The starting design is an antibody Fv modelled against a Pseudomonadota protein containing an antitoxin Xre/MbcA/ParS-like toxin-binding domain.

Target: MSASNASPEQLLLRTQKVMNALDDWGLTGEQILAVLDFPSTERSRHLARYRKDTPFPDDEKVICRVTFLLGIIDALRTTYPRNLQMGARWMAEPHIRLKNRCPLQAMLEDGEQGVVAVLSELDCAYAWELSGSKIN

Starting design: VH: EVQLVESGGGLVQPGGSLRLSCAASGFTVSSYSIHWVRQAPGKGLEWVAYIRISKGSTYYADSVKGRFTISADTSKNTAYLQMNSLRAEDTAVYYCARGDPPPGGVAEYLLYWGQGTLVTVSS VL: DIQMTQSPSSLSASVGDRVTITCRASQSIIKHLAWYQQKPGKAPKLLIYSASTLQSGVPSRFSGSRSGTDFTLTISSLQPEDFATYYCQQNYDKPLTFGQGTKVEIK

In silico complex, binder last:
């Protein structure tokens, strides 16, 4: 599936999916702006439109963060298909490979590198949970 | 145990200056956000200022912006509120508080508070 | 700035009564609302965070709920030690803002 071919409706649905996940994870308005890499001039009160009827802006930094966040959301759904609250719990638990920080904290502190590290941690958690020693 | 102790309150004339201290124990001020919240006599709570040392971030309420400066000295484990150009409406009990994320979250709430220090601005 | 409109400003109630205090945000704050209790001469004490989650050590007679931008603190059976002023506070965006407060007096 190519993101470059997404219809306006698909872009809006992806925007709403990301916003719902960020809200479910318990991020504040300022924290959402930081995780999405919005410019410092953007205000948190303007985020409401992305929950309703407006896709995210066509900004390379925002698009990059959205791509990684969608990967995290999908990996959590694959890892915890029966219990969506476990995905949010996982995002708040400390992890050794994240310097004993929770994934939310890593994303807020380390920017894009933090978001990528969280996605990488989920790939390991998923393989461990399914294979029981498939490939190290 | 976590404790915050404010000091430096007192009587000051309008236009004057005063520096409040928030001495922390049981934690390192550089690891948390520190907030100042004030309460005028018989009135409600008003958030005043915020510092997060690890990010180099400060933020001020519009009512004090340009007049108040929040800072910290990590070697003394103490935050400060420098108040300049004081006005009668700045009369209040000033609390410092630590911003704490709850279990399972990153959004911060004011869990630990000092006991407050009174600032009176009067001629 | 996000305004928090709290009501009532004061109320009197008897021990055992159900007490309800409301707070309305001027914009969406999702669930980023806290309730604080303040007794005379003391600093505020956190009761509820994230709109409905009780802080550790807070009695279960306290509860919080949310409907859109309307938030409610309920005390199911008022006790003598619940005489205090209650404040809501949003932590969605800076500046953090408090409601005007509700003074609860025990008859």

Every structure and binding verdict here comes from computation rather than experiment. Numbering is sequential along each chain, without an antibody scheme.

The light chain supplies most of the interface. In CDR-L3, light Tyr92 rests on target Thr28 and Gly29 and hydrogen-bonds to target Arg51. Light Asp93 hydrogen-bonds to target Ser44, and light Lys94 forms a salt bridge with target Glu30. In CDR-L1, light Gln27 meets target Arg45, light Ile30 meets target Asp23 and Arg51, and light His32 lies along the target's Gly26–Thr28 loop. From CDR-H3, heavy Val106 nestles against target Leu104 and Leu108.

Each mutant is built on and compared with the reference, the best design so far.

Problem: Suppose heavy Ala107His is introduced. What happens to binding?

Solution: It is predicted to weaken sharply. This CDR-H3 alanine just grazes target Gly26, Thr28 and Gln31, and with histidine the antibody cannot be placed reliably. There may be too little room for a ring.

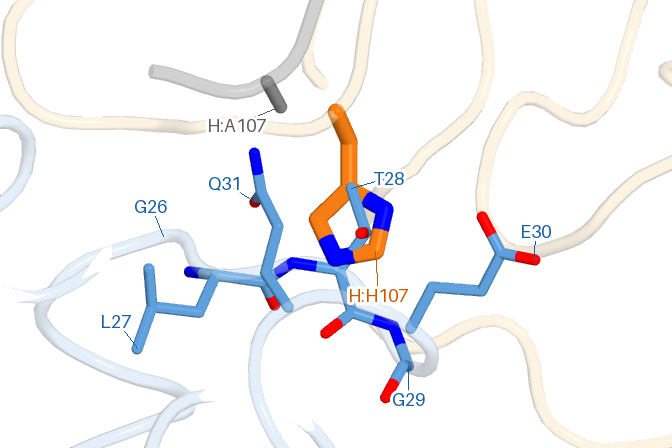
Heavy Ala107His overlaid on the reference pose near target Gly26, Thr28 and Gln31, with the old side chain gray, the new one orange and the target blue. Only one of the repeated predictions is pictured each time, with dashes for its possible hydrogen bonds; only those that persist from model to model count as bonds in the text.

Problem: Does heavy Gly105Ser/light Pro95Gln improve affinity?

Solution: Yes, predicted affinity improves, and this mutant becomes the reference. In CDR-H3, heavy Gly105 brushes target Ala92, whereas serine has no lasting contact. In CDR-L3, light Pro95 has none, whereas glutamine brushes target Arg43. Nearby, light Tyr92 gains a backbone-to-backbone hydrogen bond with target Glu30, light Lys94 gains packing against that glutamate, and light Asp93 loses packing against target Ser44. CDR-L3 may sit better, but neither mutation can be credited alone.

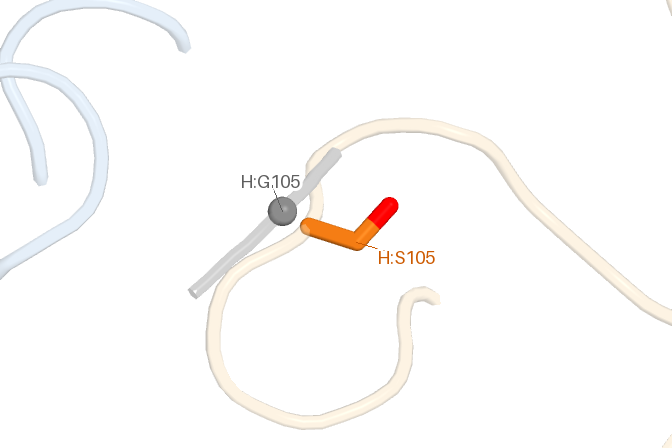
Heavy Gly105Ser, with no target residue near enough to draw.

Problem: What's the verdict on light Asp93Leu?

Solution: Unfavourable, with far weaker predicted binding. The aspartate lies near the like charge of target Glu30 but hydrogen-bonds to target Ser44. Leucine cannot make that bond, and no convincing complex emerges. The polar contact may be worth more than relief from repulsion.

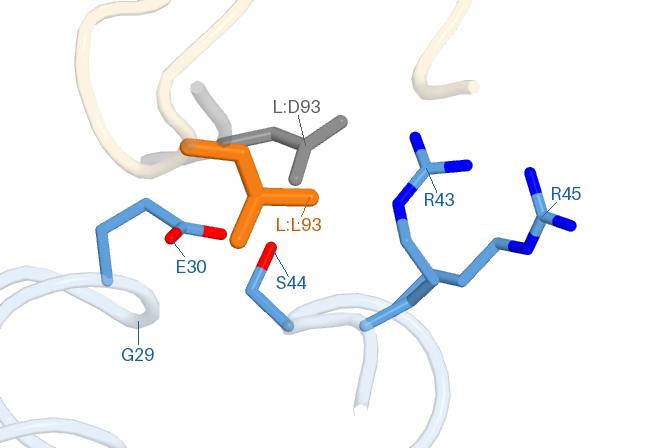
Light Asp93Leu overlaid on the reference pose near target Glu30, Arg43 and Ser44.

Problem: What does light Asp93Asn do to binding?

Solution: It greatly weakens modelled binding, leaving the pose uncertain. Asparagine keeps roughly aspartate's shape and could still hydrogen-bond to target Ser44. Taken with leucine, this suggests that the negative charge matters, perhaps because target Arg43 is close.

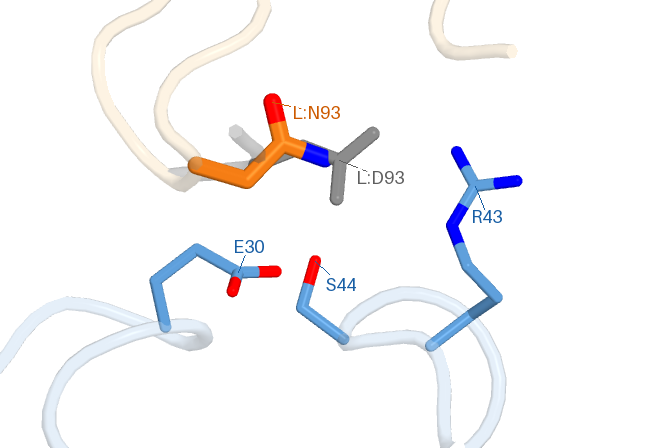
Light Asp93Asn overlaid on the reference pose near target Glu30, Arg43 and Ser44.

Problem: Suppose the antibody carries heavy Val106Trp. How does binding respond?

Solution: It is expected to fall steeply. Valine fits against target Leu104, Gln105 and Leu108 while its backbone hydrogen-bonds to target Gln31. Tryptophan yields no dependable pose. Although hydrophobic, it is probably too bulky here.

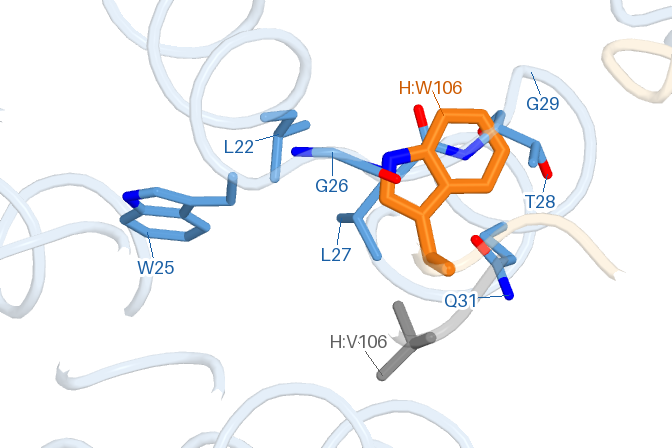
Heavy Val106Trp overlaid on the reference pose near target Trp25, Gly26 and Gln31.

Problem: Can you tell whether light Lys94Arg improves affinity?

Solution: Yes, computed affinity rises, and the mutation joins the reference. Arginine keeps lysine's packing and salt bridge with target Glu30 and adds a hydrogen bond to it from its own backbone. That fuller engagement seems to outweigh the nearby positive charge of target Arg43.

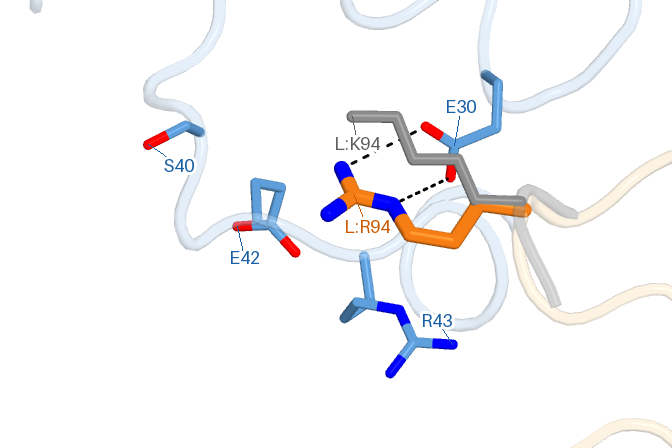
Light Lys94Arg with target Glu30, Ser40, Glu42 and Arg43.

Problem: What's the verdict on light Tyr92Phe?

Solution: Strongly unfavourable for predicted binding. Tyrosine lies against target Thr28, Gly29 and Ser44, pairs its backbone with those of target Gly29 and Glu30, and hydrogen-bonds to target Arg51. Phenylalanine lacks only the hydroxyl, yet gives no trustworthy placement, suggesting that the bond to Arg51 is important.

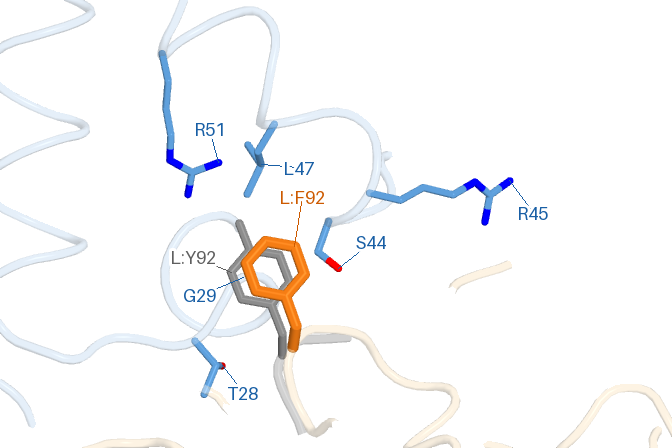
Light Tyr92Phe overlaid on the reference pose near target Thr28, Gly29, Ser44 and Arg51.

Problem: How does light Tyr92Arg affect binding?

Solution: Modelled binding becomes much weaker, and the complex is poorly defined. Arginine gives up the aromatic ring and would bring a positive charge toward target Arg51, probably a poor substitute for tyrosine's hydroxyl.

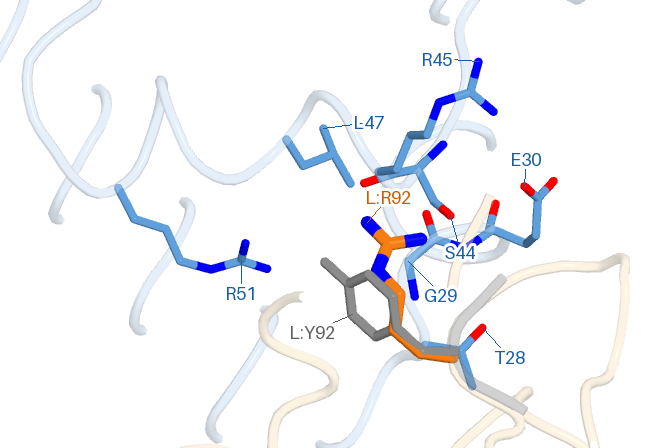
Light Tyr92Arg overlaid on the reference pose near target Gly29, Ser44 and Arg51.

Problem: If heavy Val106His is introduced, what happens to binding?

Solution: A large drop is predicted. No reliable arrangement replaces valine's packing against target Leu104, Gln105 and Leu108. Histidine is larger and more polar, so, as with tryptophan, the inference is that this patch prefers a compact aliphatic group.

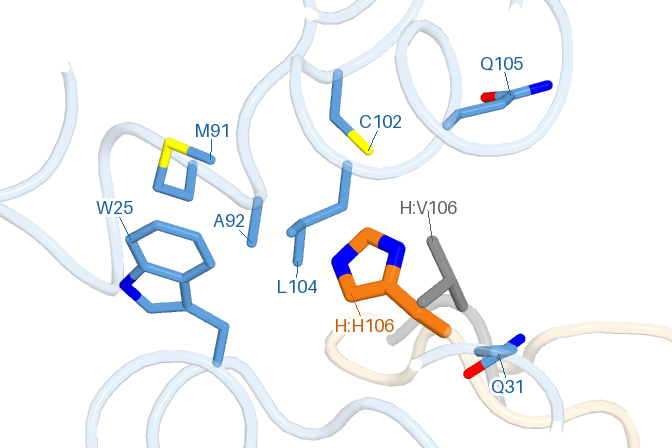
Heavy Val106His with target Gln31, Leu104 and Gln105.

Problem: Does light Lys31Asn/His32Lys improve affinity?

Solution: No, predicted affinity drops sharply. Light position 31 makes no stable contact before or after. Light His32 rests on target Gly26 and Thr28 and hydrogen-bonds to the backbone of target Leu27. Lysine still touches Thr28 but bonds to the Gly26 backbone instead, and the pose shifts. Losing the ring's fit is a plausible cause, though the mutations are not tested separately.

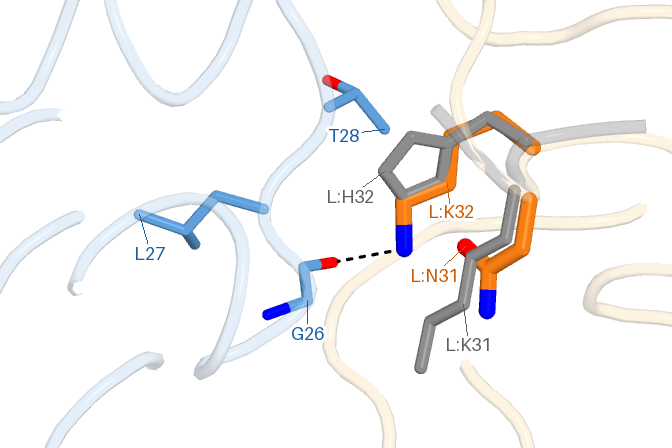
Light Lys31Asn/His32Lys with target Gly26, Leu27 and Thr28.

Problem: What's the verdict on heavy Gly99Ala?

Solution: Favourable: predicted binding improves, and the reference takes on this mutation. Neither residue holds a contact with the target, so contacts do not explain the gain. Alanine might steady CDR-H3 by restricting its backbone.

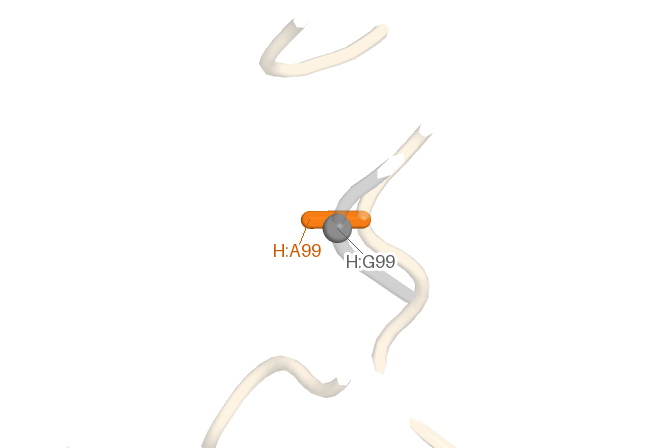
Heavy Gly99Ala, with no target residue within drawing range.

Problem: What does heavy Ile53Pro do to binding?

Solution: Nothing notable; computed binding holds steady. This CDR-H2 position has no persistent target contact with either side chain. Elsewhere, light Ile30 picks up packing against target Arg51, without evident benefit. The mutation is not kept.

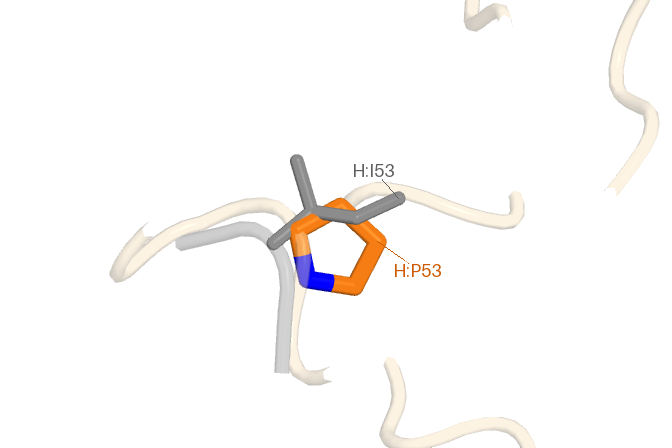
Heavy Ile53Pro, with no target residue close enough to show.

Problem: Suppose light Thr53Ser is made. What becomes of binding?

Solution: Little change is expected. Neither threonine nor serine steadily engages the target from this CDR-L2 site, so the lost methyl group presumably matters little. The reference stands.

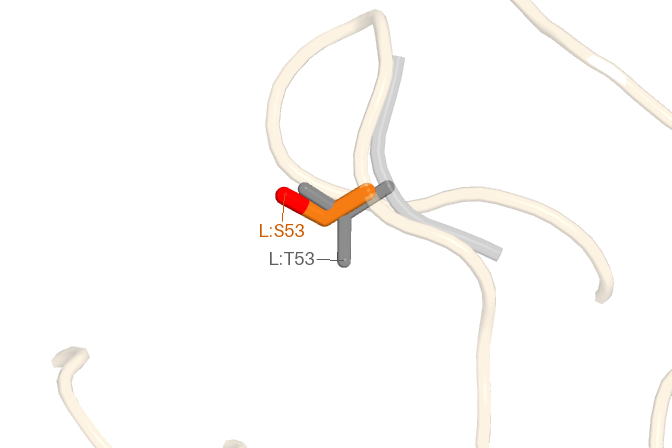
Light Thr53Ser, with no target residue near enough to draw.

Problem: Could you say whether heavy Val106Ile/light Asp93Tyr improves affinity?

Solution: Predicted affinity falls a long way. In the reference, heavy Val106 holds its patch around target Leu104, while light Asp93 packs against and hydrogen-bonds to target Ser44 and now forms a salt bridge with target Arg43. The mutant has no credible pose. Losing the aspartate could suffice, given the earlier substitutions there, so isoleucine's own effect is unknown.

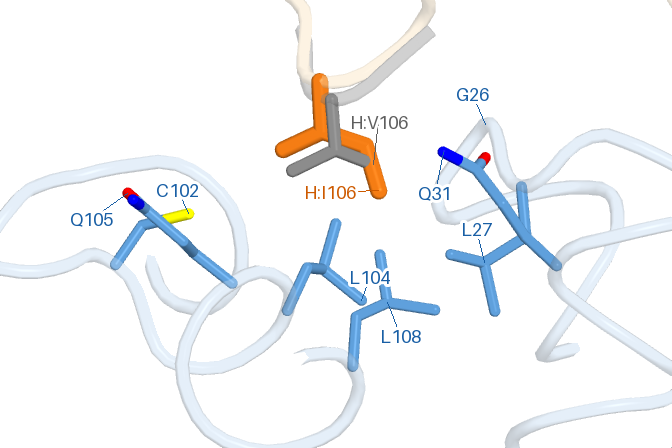
Heavy Val106Ile overlaid on the reference pose near target Gln31, Leu104, Gln105 and Leu108.

The best design overall combines heavy Gly99Ala/Gly105Ser with light Lys94Arg/Pro95Gln. It is predicted to bind far better than the start, with a confidently modelled interface.

Final design: VH: EVQLVESGGGLVQPGGSLRLSCAASGFTVSSYSIHWVRQAPGKGLEWVAYIRISKGSTYYADSVKGRFTISADTSKNTAYLQMNSLRAEDTAVYYCARADPPPGSVAEYLLYWGQGTLVTVSS VL: DIQMTQSPSSLSASVGDRVTITCRASQSIIKHLAWYQQKPGKAPKLLIYSASTLQSGVPSRFSGSRSGTDFTLTISSLQPEDFATYYCQQNYDRQLTFGQGTKVEIK

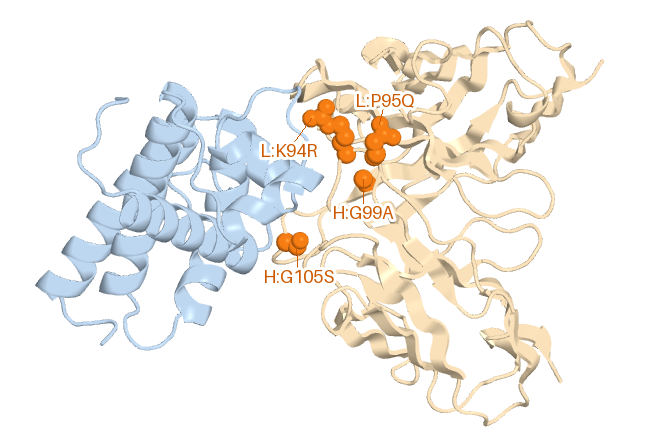
The final complex, with the target pale blue, the antibody pale orange and side chains that differ from the start as orange spheres.

Against this target, the predictions favour an interface built around CDR-L3. They call for tyrosine at light 92, with its hydroxyl available to target Arg51, and aspartate at light 93, facing target Arg43 and Ser44. At light 94 they prefer arginine, which in the final model pairs with target Glu30 and hydrogen-bonds to the backbone of target Ser40.

Around that core, they favour keeping a compact valine at heavy 106 against target Leu104 and Leu108, a small residue at heavy 107, and probably histidine at light 32. Heavy Lys55 also reaches the backbone of target Leu108 and Glu109 in the final model, though no mutant tests it. Away from direct contact, alanine is preferred to glycine at heavy 99, and heavy Ser105 and light Gln95 are supported only as a pair. The predictions argue against placing rings at heavy 106 or 107, removing the charge at light 93, or replacing the tyrosine at light 92, even with phenylalanine.